Mutational Analysis of a Minibinder Against a Pyridoxamine 5'-Phosphate Oxidase Domain Protein

The target was a pyridoxamine 5'-phosphate oxidase N-terminal domain-containing protein from the Terrabacteria group.

Target sequence: MSTEFPAAFQDLLEAQFATLATIGKDGGPQLTEVWFLFEDGKVKISLNDSRLKTKNLRARPQCSLFILDLANPFRYVDVRGTAVFEDDDDYEFAARVGAKYGADLRDHDGPDDRRVVVTIEPANVFAVDMNA

Starting minibinder sequence: SKEEEARLVMTLETIRLYLKQVDKNMENLTEKEEEIVENIGKFYKFLEKLEDSFSPEVRKAMKKLKKILKKVQKKVEAHMKKKQ

A model of the two together, with the target as the first chain:
């Protein structure tokens, strides 16, 4: 098992979105789509701090980011690990995410909302191609 | 294994979320999105051949996906004909 993002799957870092799995208070998974970046060898997510997914991660930081090759759904990377939070009160990280996706994340938020950076500290990275 | 099936459920749910976005934004459908929907269809047919070997959780996820996939496929086909 490896904690590094696999070289053969680096094209998936340009994926349109990924699916974040968080643990809800009943112990069940909550699955939502998120935008993400790969920086410093790790996947990082800009989250609005008011969302359920963010509250789940603060309470139960075990999570996974599932990056599917939508053009070839036999291929994916599943990054499993633990959420580590940083404040993004000035939206500097959110702006970098927005640049990747052609959007301004301030447009998605209310005036009193704040953003955080969630870095997934990887415990396991699974790369699968069902056709290989 | 349970972990492989969990990842398959993640695959199916990811596709379902994507198709919901395509459905909402059909007026702006791109050629890349048309190709992705076609490839999703091929992937789903592959899984249908193996459906009896899957857990109830995977089969439930497949059923949810089938509903939105059929809807989106019909709309994509109609959208392509309007371009002609």
């Amino acid at each position: 098992m490896s904690t590094e993002f696999p070289a053969a799957f680096q094209d998936l870092l340009e994926a349109q979105f990924a699916t974040l799995a968080t643990i809800g208070k009943d112990g069940g998974p909550q699955l939502t789509e998120v935008w993400f970046l790969f920086e410093d060898g790790k996947v990082k997510i800009s989250l609005n701090d008011s969302r359920l997914k963010t509250k789940n991660l603060r309470a139960r930081p075990q999570c996974s980011l599932f990056i599917l090759d939508l053009a070839n759904p036999f291929r994916y990377v599943d990054v499993r690990g633990t959420a580590v939070f940083e404040d993004d009160d000035d939206y500097e990280f959110a702006a970098r995410v927005g640049a990747k996706y052609g959007a301004d994340l301030r447009d998605h938020d209310g005036p009193d909302d704040r953003r955080v950076v969630v870095t997934i500290e990887p415990a396991n990275v699974f790369a699968v191609d069902m056709n290989a | 294994s349970k972990e492989e099936e969990a990842r398959l459920v993640m695959t199916l749910e990811t596709i379902r979320l994507y198709l919901k976005q395509v459905d909402k934004n059909m007026e702006n459908l791109t050629e890349k999105e048309e190709e992705i929907v076609e490839n999703i269809g091929k992937f789903y047919k592959f899984l249908e051949k193996l459906e009896d070997s899957f857990s109830p959780e995977v089969r439930k996820a497949m059923k949810k996906l089938k509903k939105i996939l059929k809807k989106v496929q019909k709309k994509v086909e109609a959208h392509m004909k309007k371009k002609q």

No experiment stands behind these structures or binding outcomes; all are computed predictions.

The binder with E3Y+E13F+F43W was predicted to fall far short of the starting design, which remained the incumbent. In the binder's first helix, E3 had formed a salt bridge with target R80 and E13 had rested on target L31, while F43 in the second helix had met target P73, F74 and M130. The mutant could not be placed reliably on the target, and the loss could not be assigned to any one mutation.

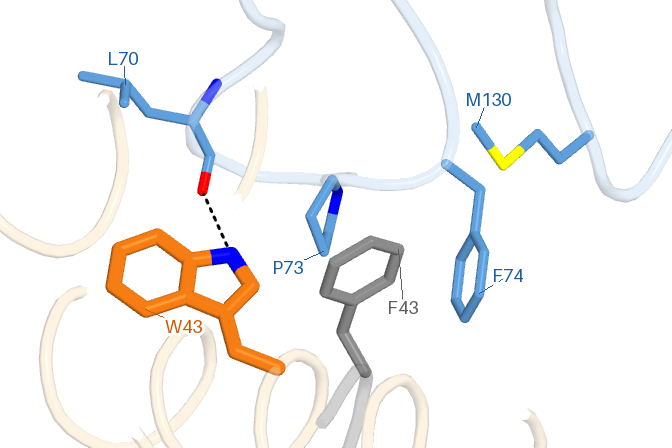
Binder mutation F43W beside target L70, P73, F74 and M130, with the old side chain in gray, the new one in orange and target residues in blue. Here and below, any dashes link polar atoms that lie close in one sampled model; a bond that most other predictions lack is treated as absent in the text.

The R7H variant was predicted to engage the target more strongly than the incumbent did, and replaced it. Binder R7 had hydrogen-bonded to target Y76, but held its positive charge near target R80. Histidine hydrogen-bonded to Y76, D78 and R80 on the target's strands and also lay against target F66 and F126. A compact, largely neutral ring that can both donate and accept hydrogen bonds probably suited this mixed-charge patch while relieving the repulsion.

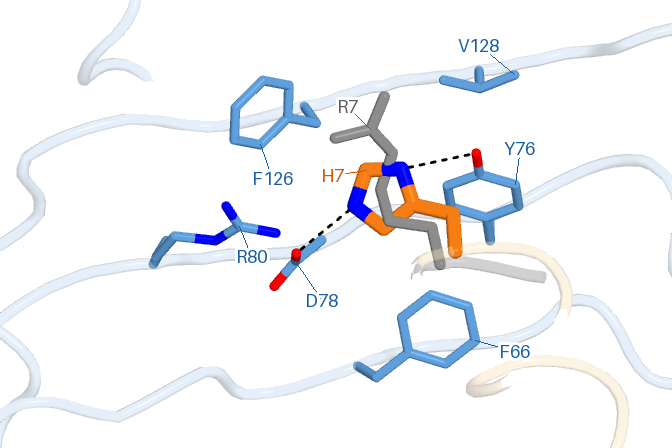
Binder mutation R7H among target F66, Y76, D78, R80 and F126.

When I15V+N39Y+F43L was applied, modelled binding weakened greatly. Binder I15 had lain against target L68 and P73, but valine only grazed L68. Leucine at 43 likewise kept just a marginal contact with target P73, and tyrosine moved the hydrogen bond of position 39 from the backbone of target A71 to that of L70. Thinner hydrophobic packing was a plausible cause, although the mutations were not separated.

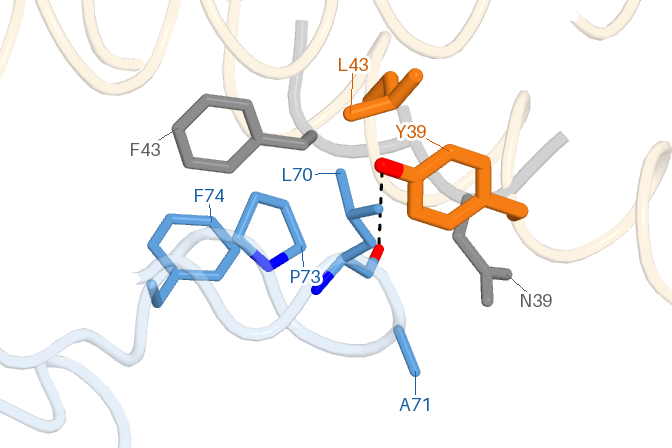
Binder mutations N39Y and F43L with target L70, A71, P73 and F74.

Bearing I15K, the binder was predicted to bind far less strongly than the incumbent. No dependable complex emerged, but the position of the original isoleucine, against target L68 and P73, suggested that lysine would bury a charge on a nonpolar surface.

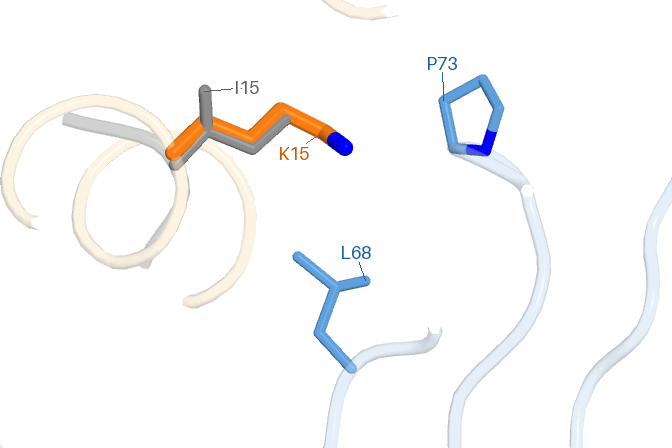
Binder mutation I15K beside target L68 and P73.

In the F43E variant, computed recognition of the target was much poorer than in the incumbent. The phenylalanine had rested on the rings of target P73 and F74, and with glutamate the binding arrangement became uncertain. This loop appeared to need a hydrophobic partner, a role for which a carboxylate is ill suited.

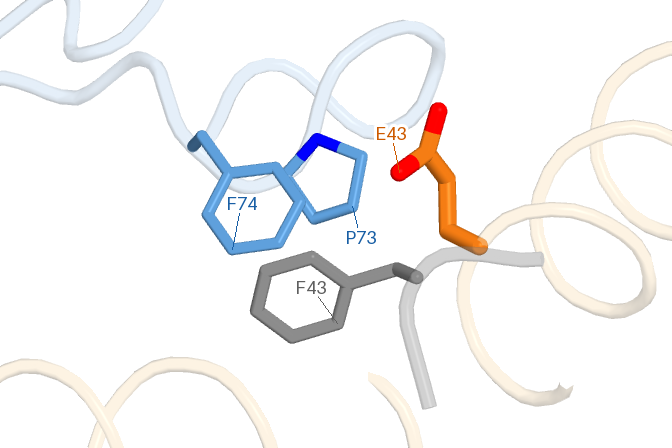
Binder mutation F43E beside target P73 and F74.

The binder with T11M+Y18I+I36A was expected to underperform the incumbent by a wide margin. Binder T11 had sat against target F66 and L68, whereas methionine kept F66, left L68 and reached target Y76 and M130. The smaller residues at 18 and 36 kept their partners, but binder E3 lost its salt bridge to target R80. The longer side chain at 11 may have shifted the first helix, though either truncation could also have contributed.

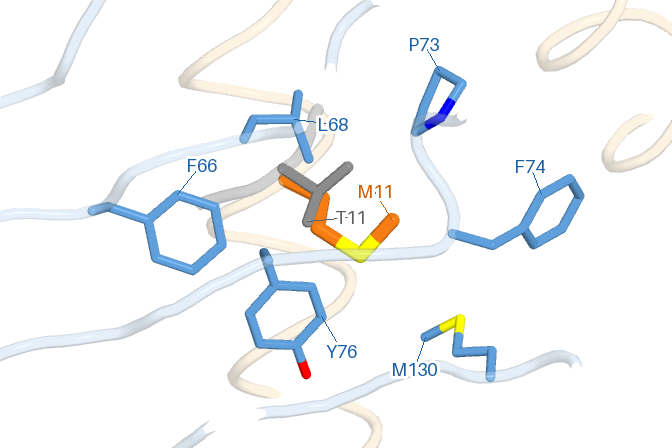
Binder mutation T11M with target F66, L68, Y76 and M130.

The H7M+T11V+I15A variant engaged the target far less strongly in the prediction than the incumbent did, and gave no trustworthy bound structure. Methionine could not reproduce the hydrogen bonds of binder H7, valine removed the hydroxyl at 11, and alanine removed most of the side chain that had met target L68 and P73. Any of these changes might have been costly.

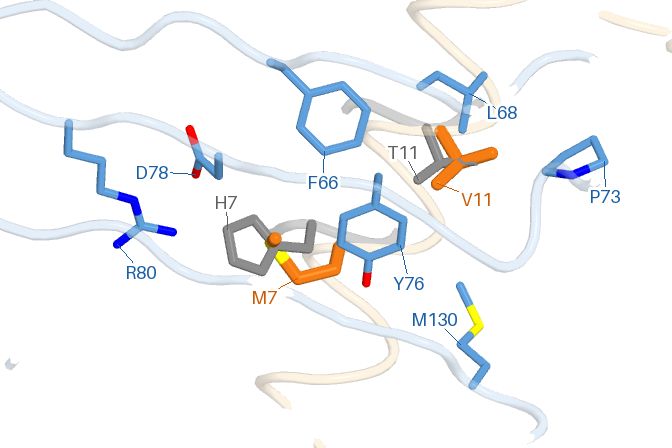
Binder mutations H7M and T11V with target F66, L68, Y76, D78 and R80.

When T11I+Q21H+A78K was applied, predicted binding weakened sharply. Isoleucine at 11 retained target F66 and L68 and added Y76, while histidine at 21 lost the glutamine's contact with target F17. Binder position 78, in the third helix, had no persistent target contact before or after. These modest contact changes did not explain so large a loss.

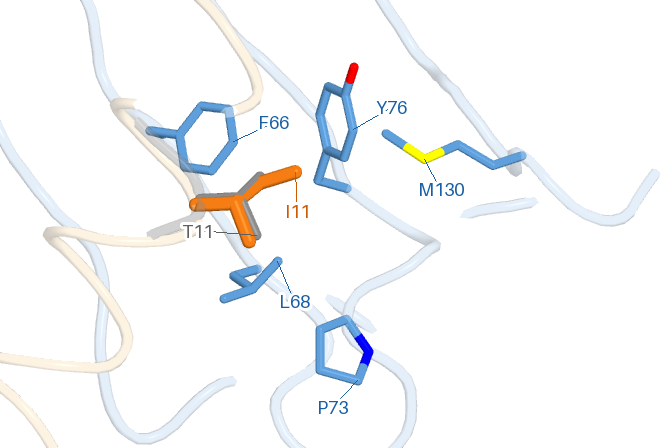
Binder mutation T11I beside target F66, L68 and Y76.

Bearing I36E, the binder was predicted to bind more strongly, and it became the incumbent. Isoleucine at this second-helix position had touched only target L70. Glutamate touched target L70 and A71, and binder N39 also settled against A71. No salt bridge appeared, so the benefit may have come from placing a flexible, polar side chain at the edge of the interface.

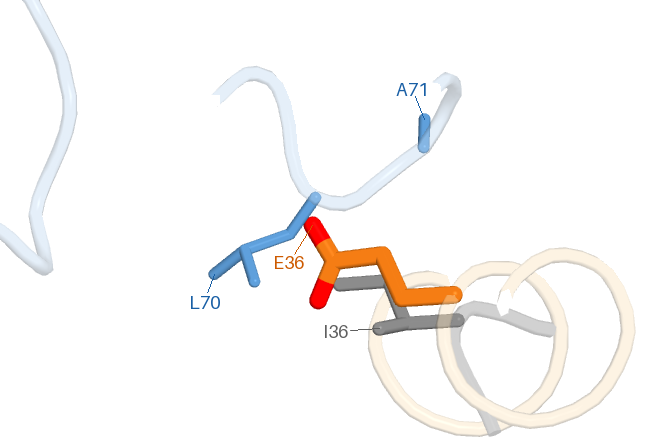
Binder mutation I36E beside target L70 and A71.

In the L17V+Y18L+E36F variant, modelled recognition was far poorer than in the incumbent. Valine at 17 left target F17 and only brushed E33, leucine at 18 lost target L70, and phenylalanine at 36 lost target A71. Binder T14 and I15 also lost contacts, while binder M10 and I40 gained some. Together the mutations seemed to loosen the fit around the target's loops.

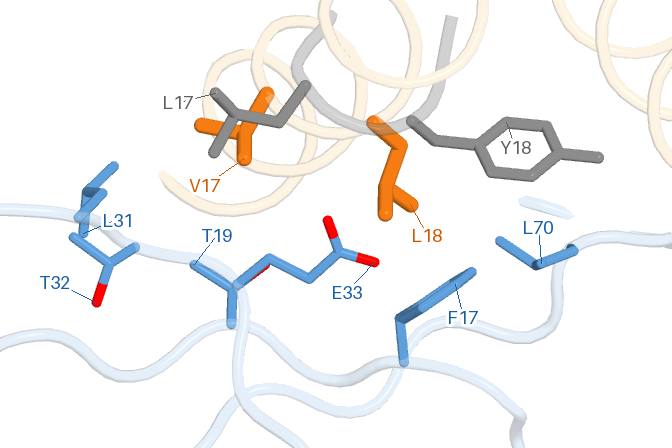
Binder mutations Y18L and L17V with target F17, E33 and L70.

The binder with H7L was predicted to underperform the incumbent severely. Leucine still filled the site, against target F66, Y76 and D78, but could not make the histidine's hydrogen bonds to target Y76, D78 and R80. Neighbouring contacts along the helix also shifted. This single mutation suggested that hydrophobic packing could not replace the polar network.

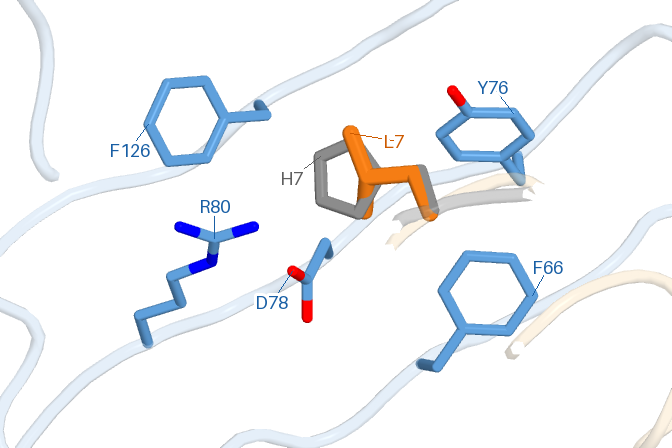
Binder mutation H7L among target F66, Y76, D78, R80 and F126.

The L17F variant was computed to engage the target about as strongly as the incumbent did, and was not retained. Leucine had touched target F17, and the larger ring also reached target L31, T32 and E33. Other contacts came and went, with binder T14, Q21 and N39 each losing some packing, which perhaps offset the wider coverage.

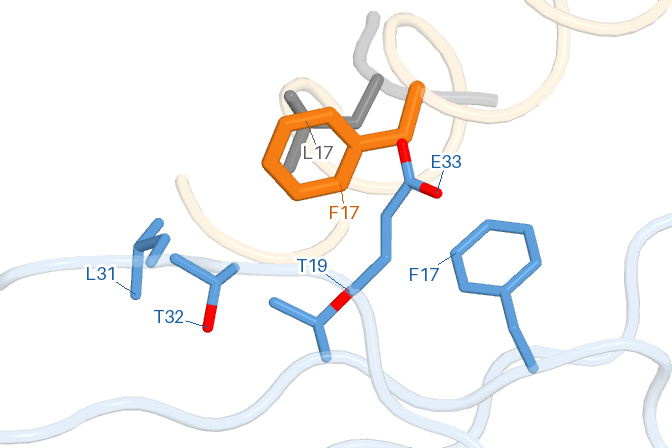
Binder mutation L17F beside target F17, L31, T32 and E33.

When A6R+Q21K+L50K was applied, predicted binding strengthened, and all three mutations passed into the new incumbent. Lysine at 21 preserved the glutamine's contact with target F17 and added a salt bridge to target E33. Arginine at 6 brought a like charge near target R80, where alanine had made no lasting contact, and binder position 50 stayed clear of the target. The salt bridge was the most evident explanation, but no mutant isolated it.

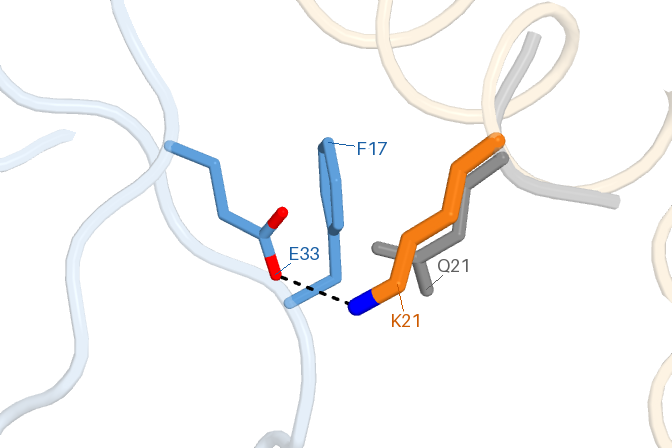
Binder mutation Q21K beside target F17 and E33.

Bearing Y18E, the binder was expected to bind less strongly than the incumbent. Glutamate still reached the tyrosine's partners, target F17 and L70, but placed a negative charge near target E33, and binder T14 and L17 lost some packing. Both repulsion and the loss of aromatic surface probably contributed.

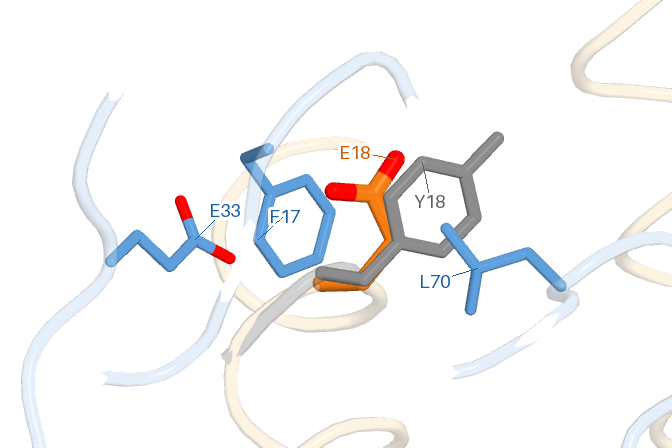
Binder mutation Y18E with target F17, E33 and L70.

In the M10L variant, predicted recognition was about equal to that of the incumbent, which was kept. Leucine maintained the methionine's contact with target F66 and added target L31. Either medium-sized hydrophobic side chain appeared adequate for this part of the target's strands.

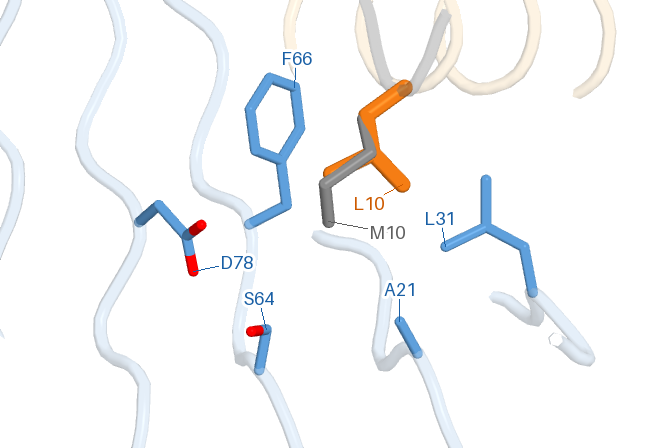
Binder mutation M10L with target A21, L31, S64 and F66.

The binder with H7Y+T11W+Y18I was computed to trail the incumbent by a large margin, and no reliable docked arrangement was found. It replaced the hydrogen-bonding histidine, put a very large ring where threonine had fitted against target F66 and L68, and removed the aromatic partner of target F17 and L70. Crowding along the first helix was plausible but could not be confirmed.

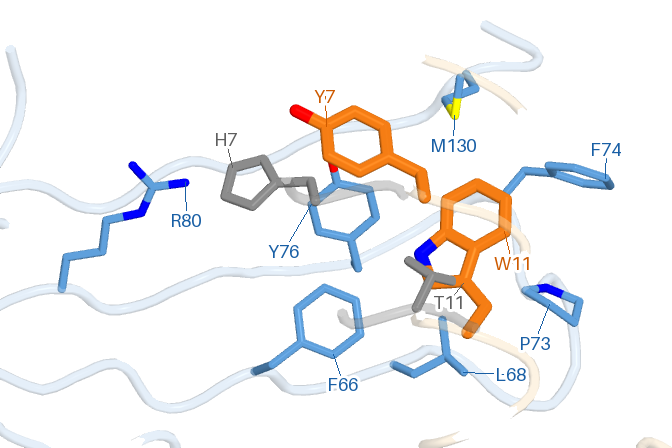
Binder mutations T11W and H7Y with target F66, L68, Y76 and R80.

The E36R variant was predicted to engage the target about as strongly as the incumbent did, so glutamate stayed. Arginine kept the contact with target L70, but neither it nor binder N39 packed against target A71, and binder L17 lost target F17. This tolerance suggested that the earlier gain at position 36 owed more to a long, polar side chain than to negative charge or to packing against target A71.

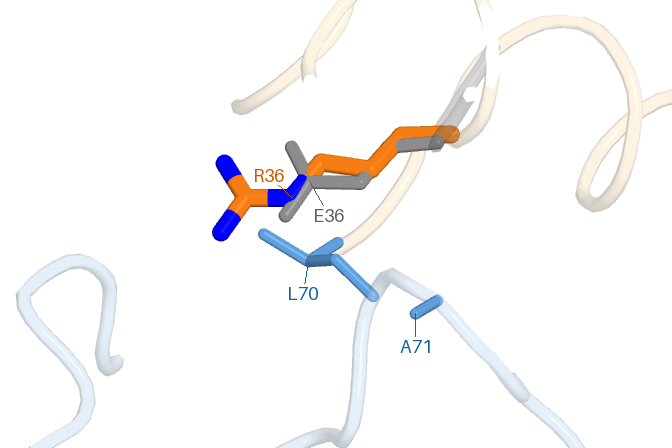
Binder mutation E36R beside target L70 and A71.

The best design overall carried A6R+R7H+Q21K+I36E+L50K. It was predicted to bind far better than the starting design, and its interface was modelled with confidence.

Final sequence: SKEEERHLVMTLETIRLYLKKVDKNMENLTEKEEEEVENIGKFYKFLEKKEDSFSPEVRKAMKKLKKILKKVQKKVEAHMKKKQ

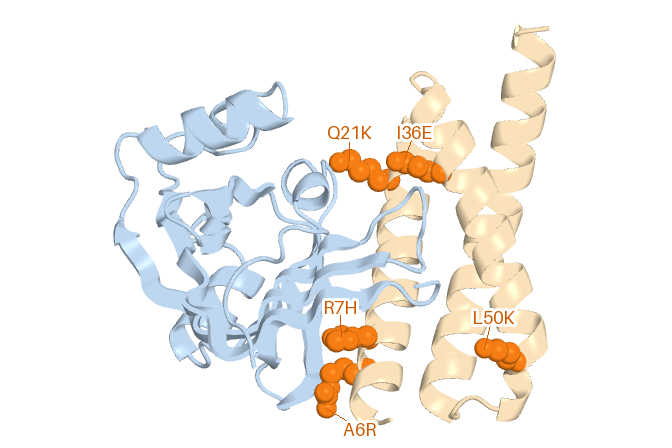
The whole final complex, with the target in pale blue, the binder in pale orange and side chains that differ from the start as orange spheres.

The predictions favored a binder whose first helix laid a largely hydrophobic face across the target's strands, with polar contacts at both ends. At one end they favored histidine at 7, hydrogen-bonded to target Y76, D78 and R80, alongside the salt bridge from binder E3 to R80. In the middle, methionine or leucine at 10 covered target F66, the small binder residues T11 and T14 fitted against target F66 and L68, and binder I15 met target L68 and P73. At the other end, target F17 was met by leucine or phenylalanine at 17, tyrosine at 18 and lysine at 21, whose salt bridge to target E33 was a likely but unisolated benefit. On the second helix, the favored design offered a long, polar residue of either charge at 36, a hydrogen bond from N39 to the backbone of target A71, and phenylalanines at 43 and 46 against the target loop bearing P73 and F74.

The predictions argued against lysine at 15, glutamate at 18 or 43, and arginine or leucine at 7, which suggested keeping charges off the hydrophobic contacts and preserving the histidine's hydrogen bonds. Larger residues at 11 and smaller ones at 15, 18 or 43 also appeared best avoided, although that evidence came mainly from mutants carrying several changes at once.